Engineer: A phenylalanine, flanked by another one helical turn away, marks this site on the anti-sigma factor from Actinomycetota bacterium. The binder is a nanobody, numbered sequentially rather than by an antibody scheme.

The target sequence is: MEETENQIHVELPVKKEYARLLRLIVSGVASRMNFDLDGVDDLKIAVEEAYLMAMRGKVNSPLKTSFDMMADRLQITFQGTTRSQAGTEDQKENFGNFILDAVVDEMEINQSNTDFNVRMVKYL

The starting nanobody is: DVQLVESGGGLVQPGGSLRLSCAASGRTFSRKVLGWFRQAPGKAREFVVAIKRKGNTADAVSLEGRFTISRDNAKNTVYLQINSLRPEDTAVYYCASIGIDIRLGDTIEAAFAYWGQGTLVTVSS

Co-folded model of the target and the binder:
């Protein structure tokens, strides 16, 4: 009895007009996994907020994203590089983290002068 | 459809206290993060405090801890306790909820899509 994990990988530019694309992708992924409407809505908020974090952190294009469809959860990762210092005291950036934590079950955010990594998990 | 109804505003003396209430109804995503904003006469609306369904809060740094948010999940109601009231706290206070279509803006306010009608708090000298 093996769990078959399906992964979808998406690389996209870091520009505000692409935030809506991630919402469409996660809606499709979450619907395929039978998340209820509230779970789908939470995941839409999560990917858009994480994308805004990448924009605020001036992450270089492309942003690499993956959607790991597991038996009991969806794991989403964002990965990129940056040439600017990460800001951790920006009130808007701190509030973005507050929103993300409210809509996912697990999260891990790692921002440095050179790297941007966000991991998000939502259970069924 | 999300509805937010504030109550509890009124006239208070400096140094007094007041408790505002916000009854929330509608879809559950809107109730995940609720917050309070205020708008003094002639000024821009400003963030006061927000709370998650789990109870964690985020405060505006400038308010010196005089504003405490709490929530009663069974009643879908959030409260704002305002202590040590000052004349500069005179404002219309708005309850707000995050939306599913987060606007791409530079402010905390941009994340909030659903707003109540506001309740006036007047601190008289």
């Amino acid at each position: 009895m093996e769990e078959t994990e399906n992964q979808i990988h998406v690389e996209l530019p870091v520009k505000k007009e692409y935030a809506r694309l991630l919402r469409l992708i996660v809606s499709g992924v979450a619907s395929r996994m039978n998340f209820d409407l509230d779970g789908v809505d939470d995941l839409k908020i999560a990917v858009e907020e994480a994308y805004l974090m990448a924009m605020r952190g001036k992450v270089n294009s492309p942003l690499k994203t993956s959607f790991d469809m597991m038996a009991d959860r969806l794991q989403i990762t964002f990965q990129g590089t940056t040439r600017s210092q990460a800001g951790t005291e920006d009130q808007k950036e701190n509030f973005g983290n507050f929103i993300l934590d409210a809509v996912v079950d697990e999260m891990e955010i790692n921002q440095s002068n050179t790297d941007f990594n966000v991991r998000m998990v939502k259970y069924l | 459809d999300v509805q937010l109804v504030e109550s509890g505003g009124g006239l208070v003396q400096p140094g007094g206290s007041l408790r505002l209430s916000c009854a929330a109804s509608g879809r559950t995503f809107s109730r995940k993060v609720l917050g309070w904003f205020r708008q003094a006469p002639g000024k821009a609306r400003e963030f006061v405090v927000a709370i998650k369904r789990k109870g964690n809060t985020a405060d505006a740094v400038s308010l010196e801890g005089r504003f405490t948010i709490s929530r009663d999940n069974a009643k879908n109601t959030v409260y704002l306790q305002i202590n040590s009231l000052r004349p500069e706290d005179t404002a219309v206070y708005y309850c707000a909820s995050i939306g599913i279509d987060i606007r791409l803006g530079d402010t905390i306010e941009a994340a909030f899509a659903y707003w109540g009608q506001g309740t006036l708090v007047t601190v008289s000298s």

How do they meet?

Analyst: Every structure and outcome here is computed, and none is measured. That residue is target Phe98, and its neighbour is Phe95. Side chains from all three CDRs gather around their helix. CDR1 also faces target Asp38, Asp41 and Asp42, while CDR3 reaches target Arg20 and Arg23.

Engineer: Each trial makes replacements in the template, the best nanobody so far. What comes of Lys32 to Ile, Leu104 to Ile and Thr107 to Tyr?

Analyst: Predicted affinity decreases sharply. Ile32 cannot keep lysine's salt bridge to target Asp42, and Tyr107 rests against target Lys92 without the former backbone hydrogen bond. Ile104 leaves target Lys16 for Ala19, Glu48 and Leu52. The nanobody shifts and its Arg27 loses target Asp41, so lost polar contacts may outweigh the new packing.

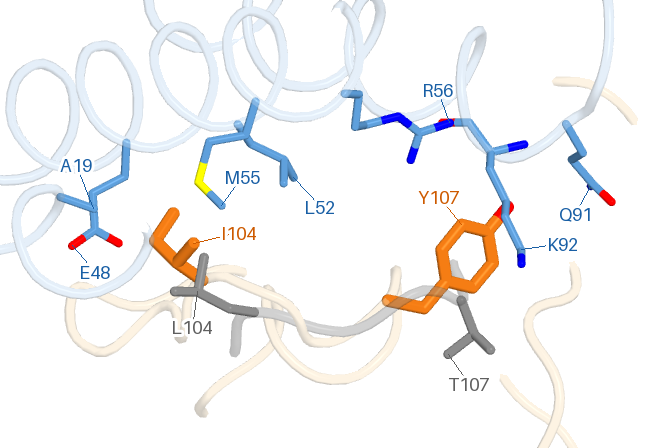
Leu104 to Ile and Thr107 to Tyr near target Glu48, Leu52 and Lys92, with old side chains gray, new ones orange and target residues blue. These views use one predicted model apiece and draw its polar contacts as dashes; the text follows the consensus of the predictions, so the two can differ.

Engineer: And Ile51 to Phe, Lys54 to Arg and Leu104 to Phe?

Analyst: There is a large decrease in predicted affinity. Phe51 loses isoleucine's faint contact with target Phe98, and binder Ala58 leaves target Phe95. Yet Arg54 gains a salt bridge to target Asp105, and Phe104 still lies against target Lys16. The contacts do not explain so large a drop.

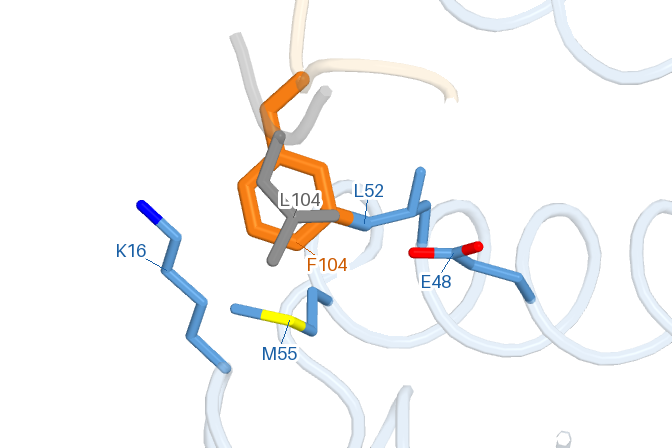
Leu104 to Phe near target Lys16, Glu48 and Leu52.

Engineer: What about Phe29 to Ile, Gly99 to Ser and Ile108 to Trp?

Analyst: Predicted affinity decreases steeply. Ile29 and Ser99 lose their predecessors' contacts with target Asp41 and Ile45. Trp108 keeps target Phe95 but trades Gln91 for Phe98. Its bulk may contribute to a shift in pose, in which binder Arg31 and Arg53 gain salt bridges while Arg27 loses its own.

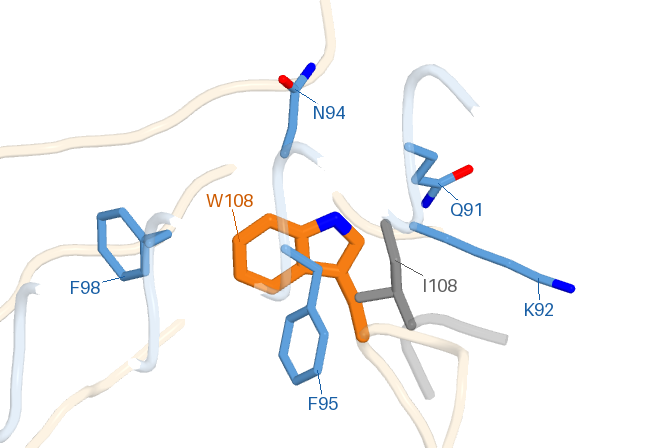
Ile108 to Trp near target Gln91, Phe95 and Phe98.

Engineer: How do Arg27 to Trp, Lys52 to Arg and Leu104 to Phe fare?

Analyst: They decrease predicted affinity. Trp27 only grazes target Asp41, having no charge to sustain arginine's salt bridge, which is a plausible cost. Arg52 preserves lysine's contacts with target Phe98, Asp101 and Ala102, and Phe104 moves from target Lys16 to Leu52.

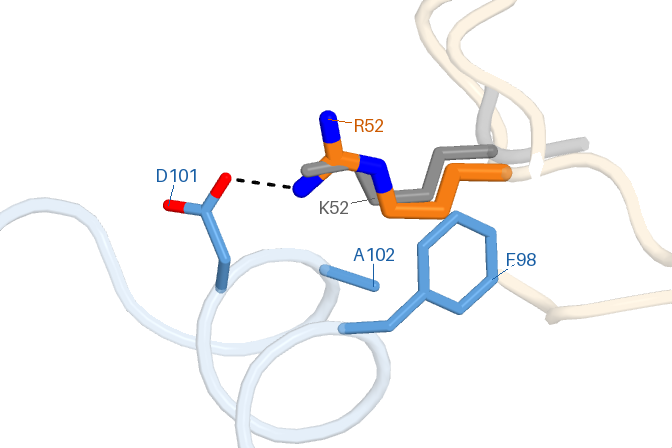
Lys52 to Arg beside target Phe98, Asp101 and Ala102.

Engineer: Suppose CDR3 takes Gly99 to Asn, Ile102 to Leu and Leu104 to Arg.

Analyst: Predicted affinity decreases. Asn99, like glycine, just brushes target Ile45. Leu102 leaves the edge of target Glu48 and Leu52 to lie against Arg20 and Arg23. Arg104 finds no stable partner, and binder Thr28 loses its hydrogen bond to target Asp38. No single cause stands out.

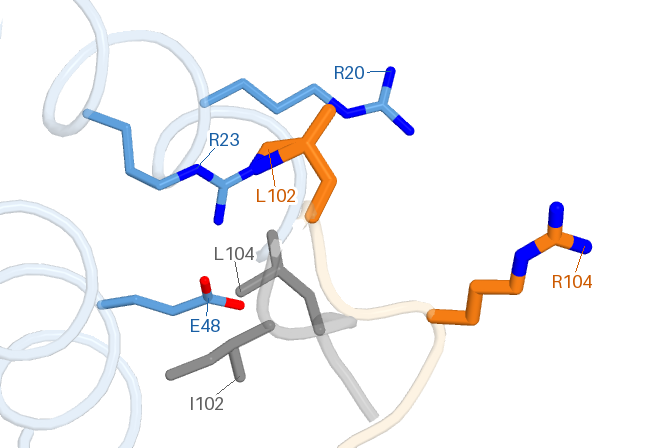
Ile102 to Leu and Leu104 to Arg near target Arg20, Arg23 and Glu48, with the old binder overlaid on the new pose.

Engineer: What follows from Arg27 to Leu, Lys52 to Tyr and Leu104 to His?

Analyst: A large decrease in predicted affinity follows. Leu27 and Tyr52 give up the salt bridges to target Asp41 and Asp101, and Tyr52 hardly reaches target Phe98. His104 leaves target Lys16 and only skims Glu48 and Leu52. As the pose shifts, binder Ala50 and Ala58 lose target Phe95, so both charge pairing and packing appear to suffer.

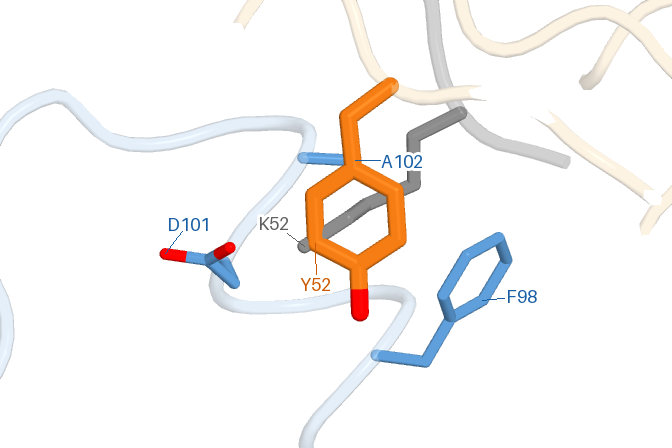
Lys52 to Tyr beside target Phe98, Asp101 and Ala102.

Engineer: And Arg27 to Asn, Ile102 to Val and Thr107 to Leu?

Analyst: Predicted affinity decreases with this set. Neutral Asn27 loses target Asp41, and Leu107 loses the backbone hydrogen bond to target Lys92. Val102 gains one to target Arg20, and binder Val33 reaches target Ile99, but these apparently do not compensate.

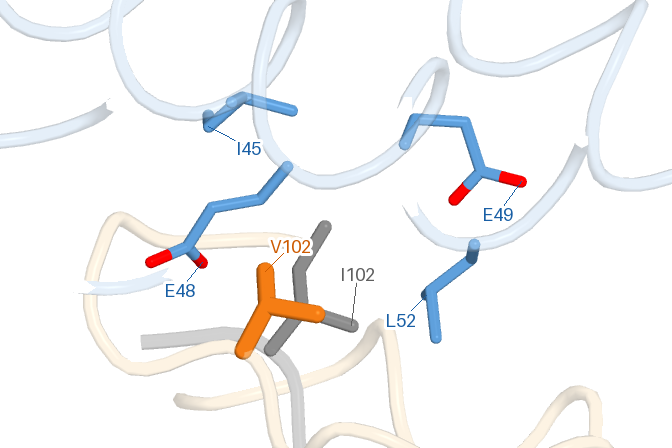
Ile102 to Val near target Ile45, Glu48 and Leu52.

Engineer: What happens with Arg27 to Lys, Val33 to Trp and Asp101 to Lys?

Analyst: Predicted affinity decreases greatly, and no reliable binding arrangement emerges, so the new contacts are unknown. In the template, binder Asp101 pairs with target Arg20 and Arg23, which could repel a lysine. Tryptophan may also be too large where Val33 meets target Phe98. Lys27 at least retains the charge that pairs with target Asp41.

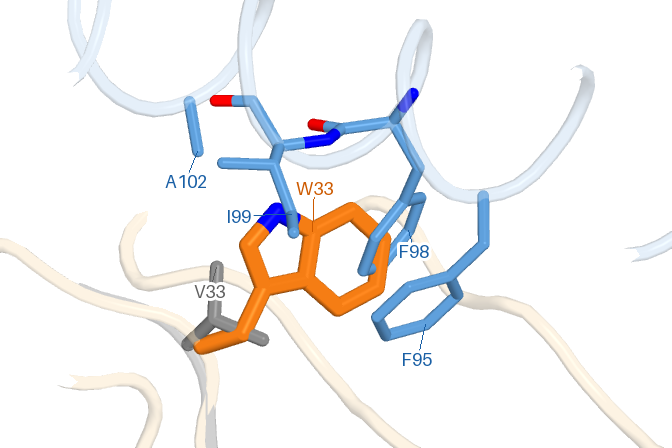
Val33 to Trp near target Phe95, Phe98 and Ile99, with the variant overlaid on the earlier design's pose.

Engineer: How about Ala50 to Arg, Ala58 to Leu and Ile98 to Phe?

Analyst: The result is a decrease in predicted affinity. Binder Phe98 extends from target Ile99 to Phe98, Ala102 and Val103, and Arg50 pairs with target Asp101. However, Arg50 and Leu58 both lose target Phe95. The nanobody shifts and its Lys32 parts from target Asp42, so the local gains may come at the expense of overall fit.

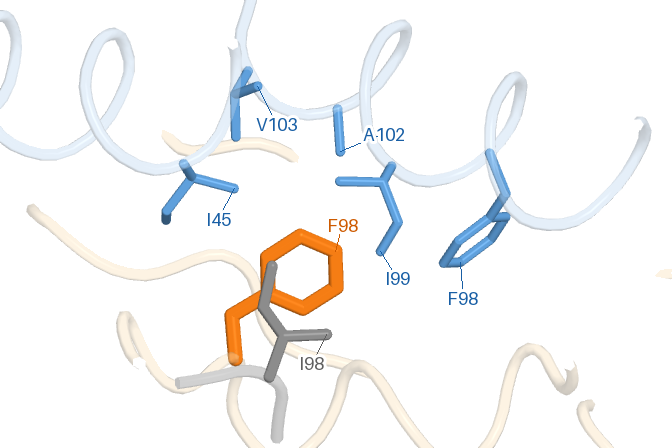
Ile98 to Phe near target Phe98, Ile99, Ala102 and Val103.

Engineer: What do Lys32 to Arg, Lys52 to Ser and Ala58 to Phe do?

Analyst: Predicted affinity increases, and this design becomes the template. Phe58 keeps alanine's contacts with target Phe95 and Phe98 and adds Gln91 and Asn94. Ser52 stays against target Phe98 and Ala102 without the salt bridge to Asp101. Arg32 loses target Asp42, while binder Arg31 pairs with target Asp38. An aromatic ring spread along the helix is a plausible gain, though the trial does not isolate it.

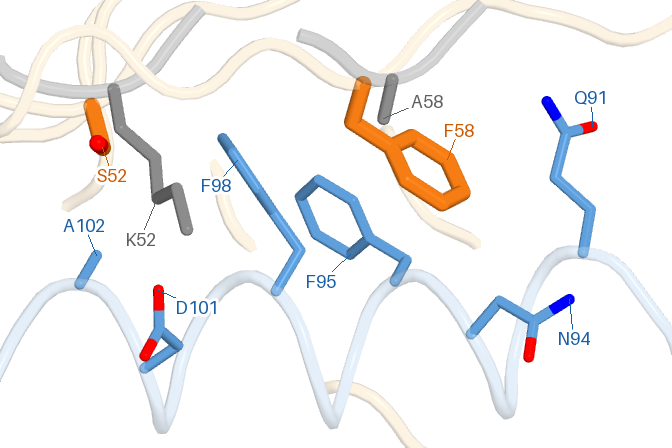
Ala58 to Phe and Lys52 to Ser near target Gln91, Asn94, Phe95 and Phe98.

Engineer: From that template, what of Lys54 to Tyr, Asn56 to His and Ile108 to Leu?

Analyst: Predicted affinity decreases. In the template, Lys54 forms a salt bridge with target Asp101 and hydrogen bonds to the backbone of target Asp101 and Val104. Tyr54 merely leans on target Ala102. His56 keeps its hydrogen bond and Leu108 its packing, which makes the missing lysine the likeliest cause.

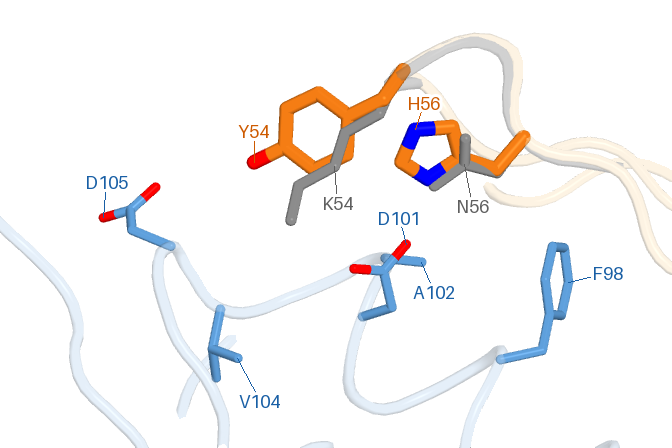
Lys54 to Tyr and Asn56 to His near target Asp101, Ala102 and Val104.

Engineer: And Ser52 to Arg, Thr57 to Leu and Ala111 to Leu?

Analyst: These bring a large decrease in predicted affinity. Arg52 adds a salt bridge to target Asp101, Leu111 sits more firmly on target Phe95, and Leu57 remains marginal. But binder Arg53 loses its salt bridge to target Asp42 and its hydrogen bond to the backbone of target Ala102. The added bulk may unsettle CDR2.

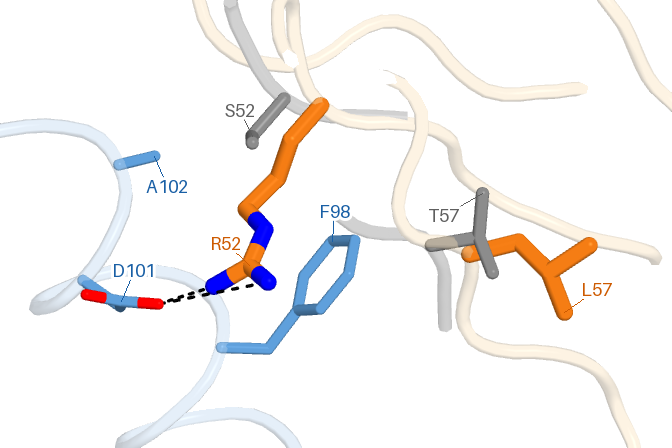
Ser52 to Arg and Thr57 to Leu near target Phe98, Asp101 and Ala102.

Engineer: What about Arg31 to Tyr, Ile100 to Arg and Thr107 to Lys?

Analyst: Predicted affinity is essentially unchanged, and the template stays. Tyr31 gives up salt bridges to target Asp38 and Asp42. Arg100 gains one to target Asp41 but loses the backbone hydrogen bond to target Arg23. Lys107, like threonine, scarcely meets target Lys92. Gains and losses may cancel.

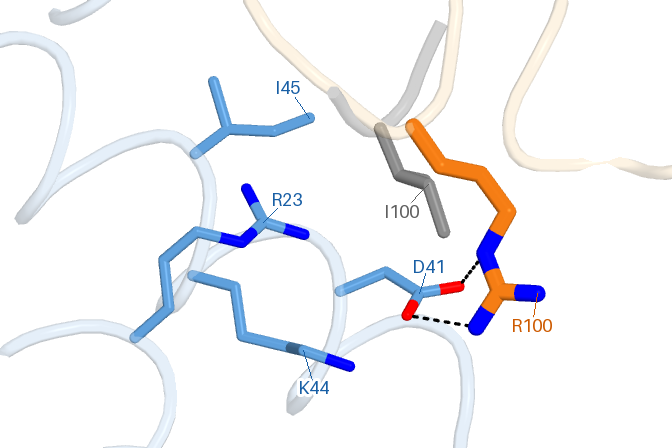
Ile100 to Arg near target Arg23, Asp41 and Ile45.

Engineer: How do Ala50 to Trp, Phe58 to Gln and Phe112 to Tyr turn out?

Analyst: Predicted affinity decreases markedly, with no trustworthy pose to inspect. In the template, all three positions contact target Phe95 or Phe98. Gln58 removes an aromatic surface, Trp50 may crowd the helix, and Tyr112 brings a hydroxyl to a nonpolar contact. Any could contribute.

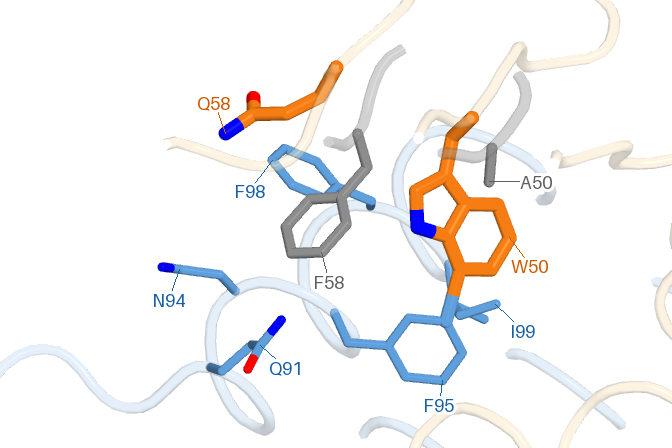
Phe58 to Gln and Ala50 to Trp near target Asn94, Phe95 and Phe98.

Engineer: And Ser52 to Asn, Lys54 to Ser and Ile102 to Gly?

Analyst: Here predicted affinity decreases. Asn52 keeps target Phe98 but loses Ala102. Ser54 makes none of lysine's bonds, and binder Asn56 also lets go of target Asp101. Gly102 swaps packing on target Ile45 for a backbone hydrogen bond to Arg20. The loss of CDR2's polar network probably matters.

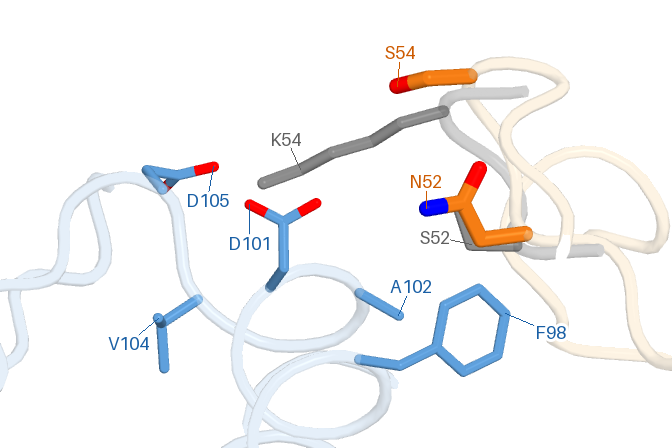
Ser52 to Asn and Lys54 to Ser near target Phe98, Asp101 and Val104.

Engineer: What comes of Phe29 to Ser, Gly99 to Thr and Ile100 to Pro?

Analyst: Predicted affinity increases, and these replacements join the template. Phe29 has no stable contact in the preceding design, whereas Ser29 hydrogen bonds to target Asp41. Pro100 keeps target Asp41 and the backbone hydrogen bond to Arg23, and adds Ile45, which Thr99 only brushes. Binder Arg32 settles against target Asp42 and Val103, while Arg31 and Arg53 each lose a salt bridge. A hydroxyl suits a carboxylate and proline may steady the loop, but their effects are not separated.

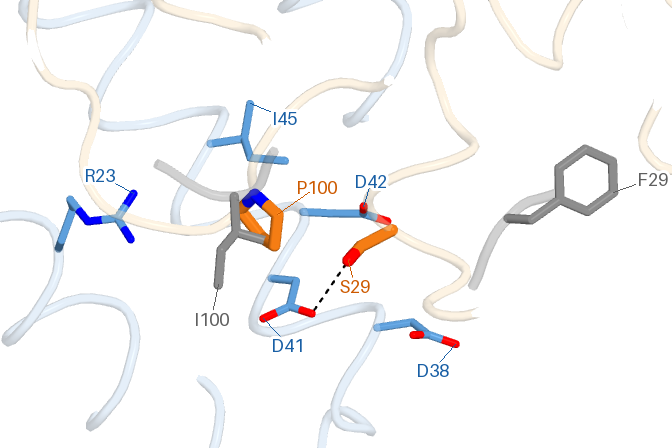
Ile100 to Pro and Phe29 to Ser near target Arg23, Asp41 and Ile45.

Engineer: Which design is best overall?

Analyst: The one carrying Ser29, Arg32, Ser52, Phe58, Thr99 and Pro100. Its predicted affinity is far above that of the start, and its interface is modelled with confidence.

Its sequence is: DVQLVESGGGLVQPGGSLRLSCAASGRTSSRRVLGWFRQAPGKAREFVVAISRKGNTFDAVSLEGRFTISRDNAKNTVYLQINSLRPEDTAVYYCASITPDIRLGDTIEAAFAYWGQGTLVTVSS

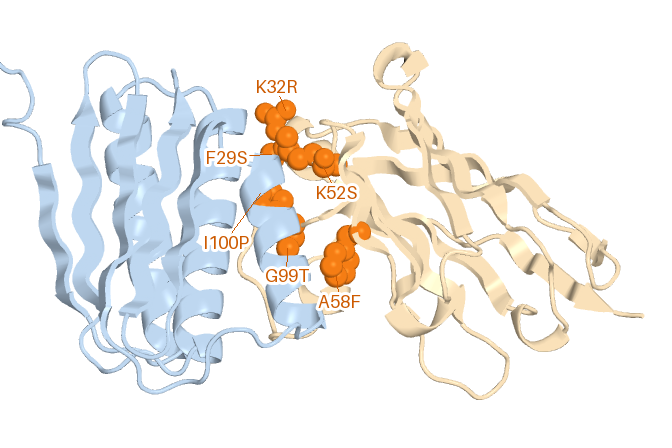
The whole final complex, with the target pale blue, the binder pale orange and side chains that differ from the start as orange spheres.

Engineer: What does this target want from a binder?

Analyst: The predictions favor a close, largely nonpolar fit around target Phe95 and Phe98. The binder supplies aromatic Phe58 and Phe112, aliphatic Val33 and Ile108, and small Ala50, Ser52 and Ala111.

Around that core, they favor complementary polar groups. Binder Arg27 and Ser29 meet target Asp41, Arg32 meets target Asp42, and Lys54 and Asn56 hydrogen bond at target Asp101. In CDR3, the backbone of Pro100 binds target Arg23, while Arg103 and Asp106 pair with target Glu49 and Arg56.

They disfavor designs that replace binder Arg27, Lys54 or Leu104, put arginine or tyrosine at binder position 52, or put tryptophan at 33, 50 or 108. Those replacements all come in groups, so each warning is tentative. An added salt bridge offers no assurance of higher predicted affinity when neighbouring contacts are lost.